The target was a CheW-like domain-containing protein from a Porticoccaceae bacterium.

Target sequence: MSLFFLDQQESIETIDCLAVNIGQSQLLVPMPAVAEIILNQAPEQGDQLPPWVAGWIPWRHLNIPLIDFGALQSGGAASDFGASTRILVLNSFGEGHSHHYYAIMTRGFPHTLRVEADCEMTTQSATENGNCIKIDLQVDSEKLLLPDFSQIETYLKEIPLYY

Starting binder sequence: MKYTLEDLKNAPGYEELKKKIEEAKNDPKLRVRYVVEFLKKEFGVSSRQAFKASFVALSYSDVDKILSIALKILNQ

Structure prediction before any mutation:
């Protein structure tokens, strides 16, 4: 006989995530990938940066690349951001490149979501959702896109070191 | 708990996991379940931590990469 069976009251596992508006879509970013949300700031321009890199921003005594994710996703047009822009700093999980942190611009402040193990998920073709998107998710009333972090890591290899 | 990727690849359930992940390439929910079960069974990871690591690893397709990323999350 054991009181330990009392833990069976709630069996659905969850993970905390951010819903991130990048203009053309809403991304679902798991909290383990999130380093910090900071106020907007003008990036420092750099030599030979890919067009989807807005520049460099100072963060925790580092200079990290600021990514225009919408431009990366669409393969072309620059994203349009306004006064409510925030900067989301992310961990890079990849190996074999020198950028352990990067940032993306967001429309407004990301909001928290708790994602349950039984949420509806579908793998979509890359051409339907654009570059660097892996999975469509439905969380409550929101359709969200889980980034393809592996593909993002491949693009990070194209970014030179900061001086 | 300090496991390496090689420890995971040498686990008895690794080859079965490889097959299951390939069969579930278009079913992300099932891939999460398989990775969770593997981490719990072979390495005693709690359900909560196994789900967290497996969910982040969803962004990867190769089983060795999935496990490498899951390890990084578990060690945060």
């Amino acid at each position: 006989m054991s009181l330990f069976f009392l833990d069976q009251q709630e069996s659905i596992e969850t993970i905390d995530c951010l819903a991130v508006n990048i203009g053309q879509s809403q991304l679902l970013v798991p909290m383990p990938a999130v380093a910090e949300i900071i106020l907007n700031q003008a990036p420092e321009q750099g030599d030979q940066l890919p067009p989807w890199v807005a520049g460099w921003i100072p963060w925790r005594h580092l200079n990290i690349p600021l990514i225009d994710f919408g431009a990366l996703q669409s393969g072309g047009a620059a994203s349009d951001f306004g006064a409510s822009t925030r900067i989301l700093v992310l961990n890079s999980f990849g190996e074999g490149h020198s950028h352990h942190y990067y940032a993306i611009m967001t429309r407004g402040f990301p909001h928290t979501l708790r994602v349950e193990a039984d949420c509806e998920m579908t793998t979509q073709s890359a051409t339907e959702n654009g570059n660097c998107i892996k999975i469509d998710l439905q969380v409550d009333s929101e359709k969200l896109l889980l980034p393809d972090f592996s593909q993002i890591e491949t693009y990070l290899k194209e970014i030179p070191l900061y001086y | 708990m300090k496991y390496t990727l090689e420890d995971l690849k040498n686990a008895p359930g690794y080859e079965e996991l490889k097959k299951k992940i390939e069969e579930a390439k278009n079913d992300p929910k099932l891939r999460v379940r398989y990775v969770v079960e593997f981490l719990k069974k072979e390495f005693g990871v709690s359900s909560r931590q196994a789900f967290k690591a497996s969910f982040v690893a969803l962004s990867y397709s190769d089983v060795d990469k999935i496990l490498s990323i899951a390890l990084k999350i578990l060690n945060q």

All structures and binding outcomes described here were computed, not measured.

## Round 1: R31E/F55H

With R31E/F55H, predicted affinity fell far below that of the starting design, the initial baseline. In binder helix 4, F55 had rested against a hydrophobic patch of target I15, L28, P30, V115, M121 and L137, whereas R31 in helix 3 only grazed the target. A more polar histidine probably suited that patch poorly, but the variant could not be placed reliably, and the edits were not tested apart.

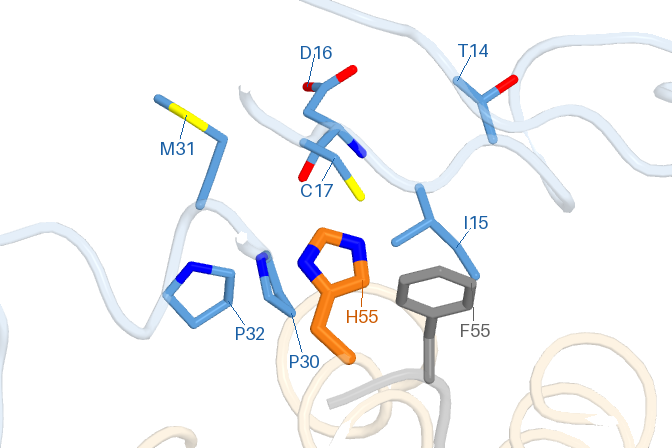
Binder edit F55H near target I15, P30 and P32, with the old side chain gray, the new one orange and target residues blue. Here and below, any dashes link polar atoms that lie close in one sampled model; some don't hold up in repeat predictions, and the text doesn't count them.

## Round 2: F55V/L58I

F55V/L58I came out far behind in the prediction. Binder L58, a helical turn from F55, had extended the hydrophobic contact to target M121, I135 and L146. No dependable binding arrangement emerged. Valine lacks the reach of phenylalanine, and both new side chains are β-branched, which may have disturbed the fit of helix 4.

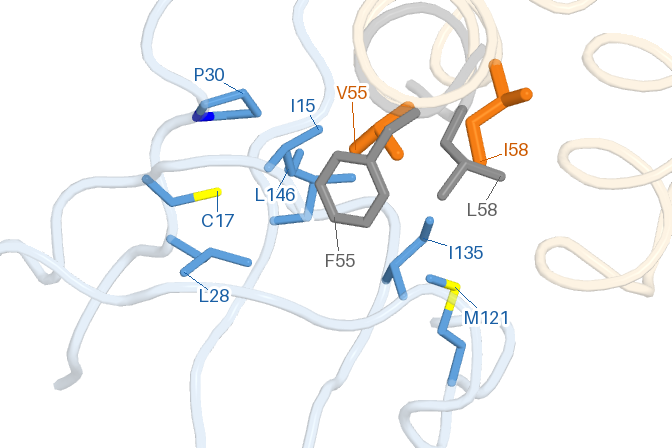
Binder edits F55V/L58I among target I15, L28, M121, I135 and L146.

## Round 3: N26D/S59A

N26D/S59A decreased predicted affinity sharply. The binder's loop residue 26 lost its faint contact with target T123. In helix 4, S59 had hydrogen-bonded to the backbone of target P147 and leaned on F149, while alanine only brushed that region. Binder K72 also lost its salt bridge to target E95, and binder Q76 its hydrogen bond to target P32, suggesting a wider shift that either edit could have caused.

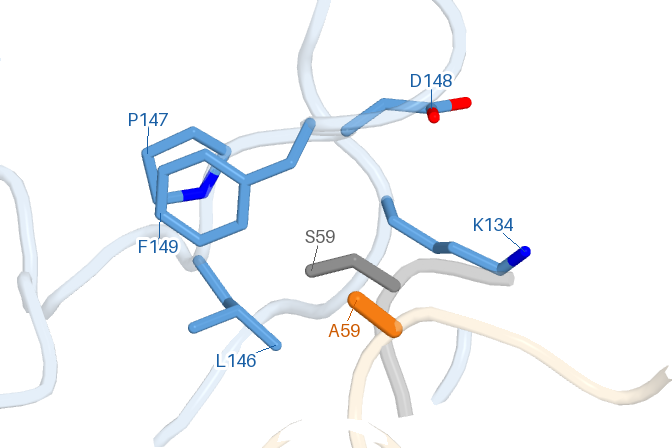
Binder edit S59A beside target K134, L146, P147 and F149.

## Round 4: S47A/R48W

After S47A/R48W, predicted affinity fell steeply. Both binder positions lay in helix 4 near target E13, which S47 contacted and R48 scarcely reached. The variant's placement was uncertain. Removing a hydroxyl and introducing a bulky indole may have been a poor match for this acidic part of the target.

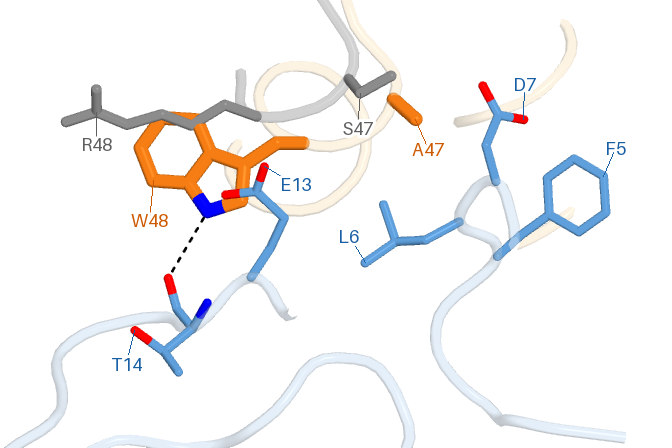
Binder edits S47A/R48W near target F5, E13 and T14.

## Round 5: L58V/S59M

The prediction put L58V/S59M far behind the baseline. Valine shortened the binder side chain that had met target M121, I135 and L146, while methionine replaced a small serine lying against the target backbone at P147. Lost packing and crowding were both plausible, although there was no trustworthy complex in which to check either.

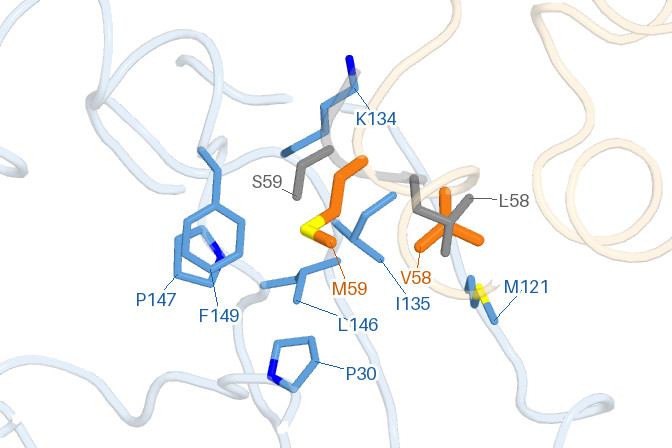
Binder edits L58V/S59M with target M121, I135, L146, P147 and F149.

## Round 6: F51V/F55L

F51V/F55L brought a large decrease in predicted affinity. In binder helix 4, F51 had spanned target E13, T14, I15 and A117, but valine reached only I15. Leucine at binder position 55 kept target I15 and P30 while losing L28, V115, M121 and L137. Hydrophobicity alone therefore seemed insufficient, since the aromatic rings covered surface that the smaller side chains did not.

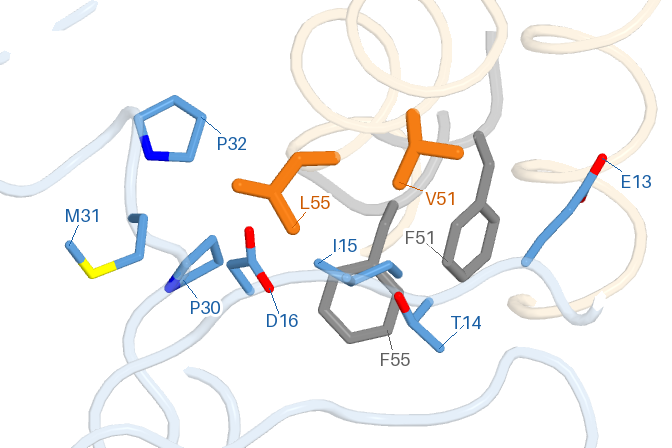
Binder edits F51V/F55L beside target E13, T14, I15 and P30.

## Round 7: K25D/K72Y

Predicted affinity fell with K25D/K72Y. In binder helix 5, K72 had formed a salt bridge with target E95 and a hydrogen bond to the backbone of F93. Tyrosine simply lay against F93, perhaps too little compensation for the lost charge pair. Binder loop residue 25 also gave up a marginal contact with target T123, and binder Q76 lost its bond to target P32.

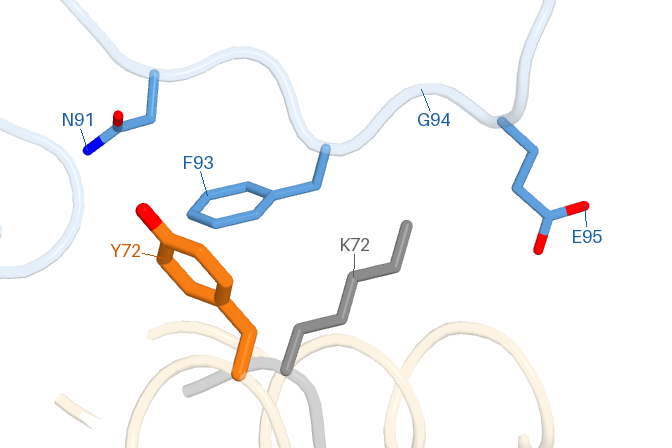
Binder edit K72Y near target F93, G94 and E95.

## Round 8: R48Q/K65E

Predicted affinity rose sharply with R48Q/K65E, which became the baseline. Where binder R48 had hardly met target E13, glutamine hydrogen-bonded to the backbone of target T14. In helix 5, K65E exchanged a salt bridge with target E153 for a light contact with S150. An amide suits an exposed backbone, so the new bond offered a plausible explanation, but neither edit was isolated. The salt bridge appeared dispensable.

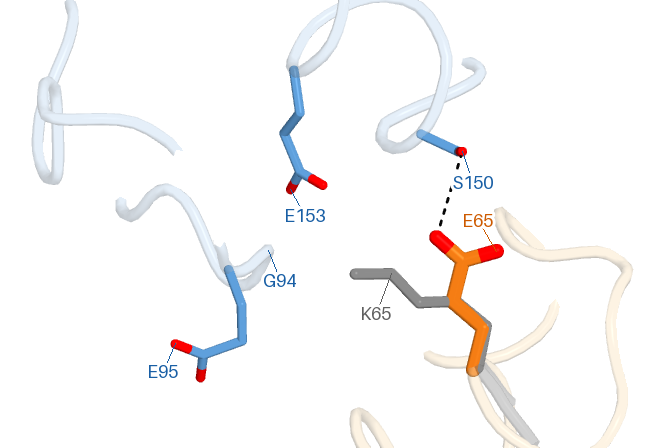
Binder edit K65E near target E95, S150 and E153.

## Round 9: S54A/S59A

S54A/S59A increased predicted affinity and was carried into the baseline. Binder position 54 had no lasting target contact before or after, though alanine may have stabilized helix 4. Binder A59 gave up the serine's bond to target P147, settled against L146 and F149, and made backbone-to-backbone hydrogen bonds with F149 and S150. Elsewhere, binder K29 gained a bond to the backbone of target C119, R33 a salt bridge with target E13, and Y60 contact with target F93, while P28 left target T122.

The contrast with round 3 suggested that the result of S59A depended on its context, or that its partner edits drove the outcomes.

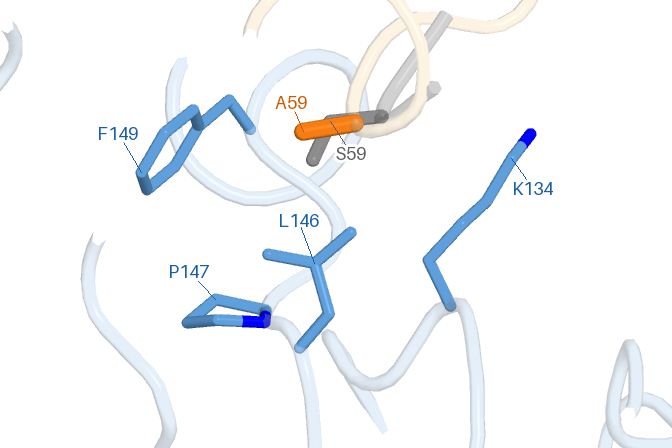
Binder edit S59A with target K134, L146, P147 and F149.

## Round 10: V32I/I69A

V32I/I69A came out behind the baseline in the prediction. In binder helix 3, I32 newly reached target M121, but in helix 5, A69 retained little of the isoleucine's contact with target F93. Binder S68 gained a hydrogen bond to target E95, while R33 parted from target E13 and A59 from target L146. Reduced cover of the F93 ring may have helped outweigh the gains.

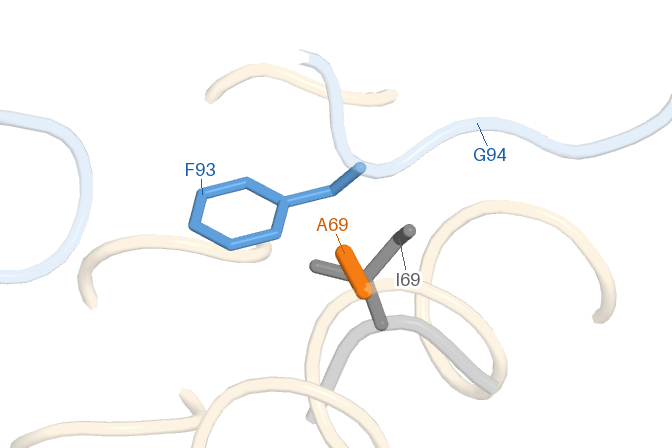
Binder edit I69A beside target F93 and G94.

## Round 11: F55L/I69Y

For F55L/I69Y, predicted affinity decreased greatly. The edits removed the binder's ring from the hydrophobic patch and added a bulky one beside target F93, and no reliable complex resulted. The shorter reach of L55 in round 6 suggested one cause, but crowding by Y69 could not be excluded.

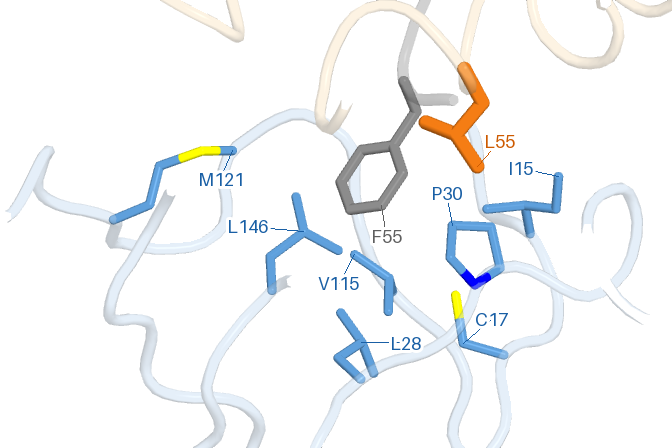
Binder edit F55L among target I15, L28, P30, V115 and M121.

## Round 12: I21L/I69A

I21L/I69A led to a fall in predicted affinity. Binder position 21, in helix 2, stayed off the interface, and A69 again barely reached target F93. Binder R33 and A59 lost the same contacts as in round 10, and S61 lost its backbone hydrogen bond to target S150. The repeated pattern pointed to I69A, although it was never tested alone.

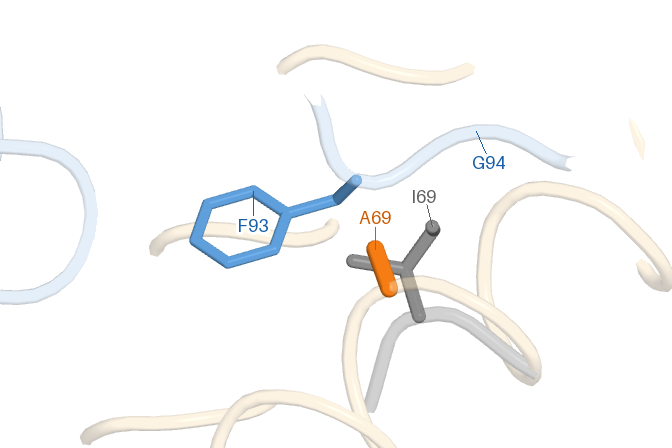
Binder edit I69A with target F93 and G94.

## Round 13: K29H/A59R

K29H/A59R finished far behind in the prediction. From binder helix 3, K29 had hydrogen-bonded to the backbone of target D118 and C119, which the shorter histidine might not reach. Arginine was probably too large for binder position 59, where the two backbones met. Both explanations remained tentative because the variant had no convincing placement.

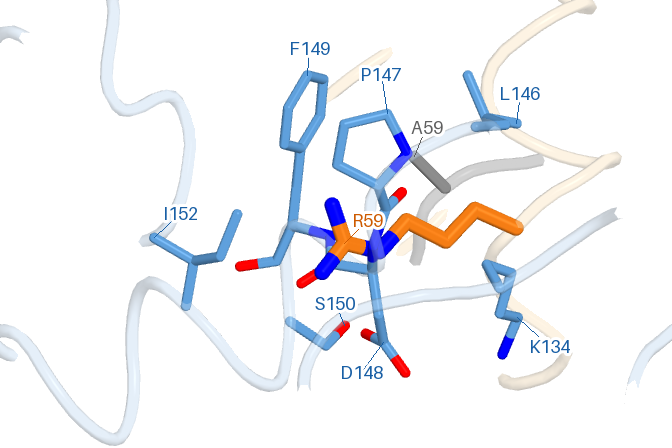
Binder edit A59R, overlaid on the baseline's pose, near target L146, P147, F149 and S150.

## Round 14: K2S/D62S

K2S/D62S left predicted affinity essentially unchanged, and the baseline was retained. Neither binder loop position engaged the target steadily before or after, which probably explained the tolerance. Binder Q48 picked up a contact with target E13 without evident benefit.

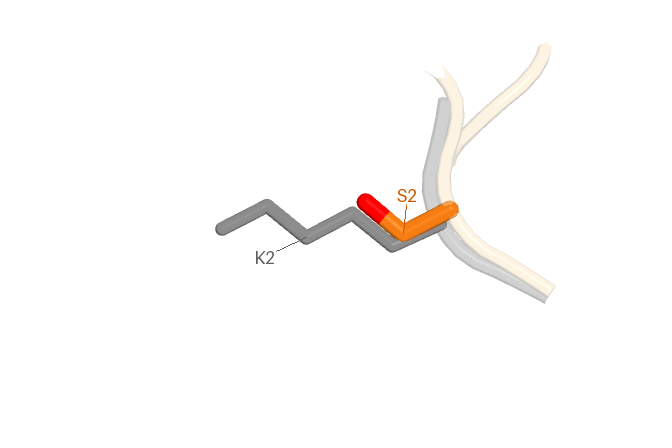
Binder edit K2S, with no target residue near enough to be drawn.

## Round 15: K52L/Q76S

With K52L/Q76S, predicted affinity fell a long way. In binder helix 4, leucine preserved the lysine's contacts with target I15 and P32, but the shorter terminal serine lost the glutamine's hydrogen bond to the P32 backbone. Binder R33, L58 and A59 separated from target E13, I135 and L146, respectively, while binder P28 and K72 gained packing against target T122 and E95. These scattered changes did not single out either edit.

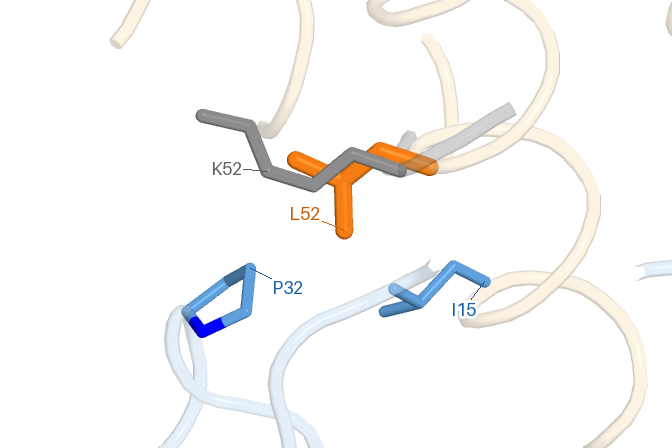
Binder edit K52L beside target I15 and P32.

## Round 16: E65Q/I69V

E65Q/I69V came out about level in the prediction and was not adopted. In binder helix 5, Q65 kept the hydrogen bond that E65 made to target S150 in this baseline, and removing the negative charge near target E153 brought no apparent gain. Binder V69 still rested on target F93, suggesting that valine, unlike alanine, was large enough.

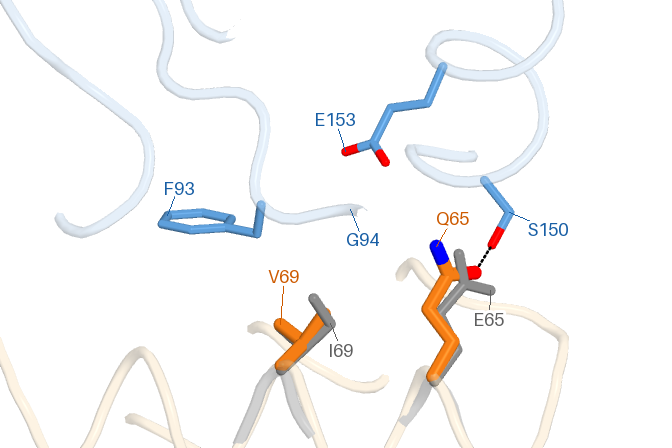
Binder edits E65Q/I69V near target F93, S150 and E153.

## The resulting design and the target's preferences

The best design was that of round 9, carrying R48Q/S54A/S59A/K65E, with predicted affinity far above that of the start and a confidently modelled interface.

Final binder sequence: MKYTLEDLKNAPGYEELKKKIEEAKNDPKLRVRYVVEFLKKEFGVSSQQAFKAAFVALAYSDVDEILSIALKILNQ

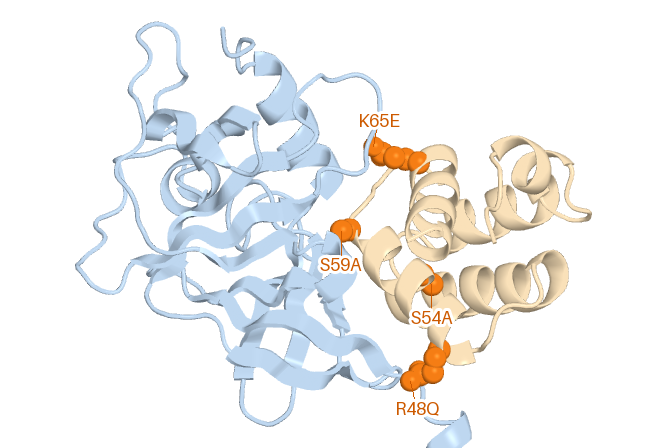
The final complex, with the target pale blue, the binder pale orange and the R48Q/S54A/S59A/K65E side chains as orange spheres.

Because edits came in pairs, preferences at single positions remained inferences. The predictions favored a binder built around helix 4, with aromatic F51 and F55 and aliphatic V56 and L58 covering the target's hydrophobic surface around I15, P30 and M121. They also favored a small residue at binder position 59 against target F149, and a medium aliphatic one, isoleucine or valine, at position 69, which joined Y60 and I73 on target F93.

Around this core, the favored design used polar side chains to reach the target backbone: binder K29 to D118 and C119, Q48 to T14, K72 to F93, and Q76 to P32. Binder R33 and K72 paired with target E13 and E95, while position 65 accepted glutamate or glutamine beside target S150. The predictions argued against shrinking the aromatic rings or making F55 polar, β-branching at 58, bulk at 59, alanine at 69, and giving up the polar reach of K29, K72 or Q76.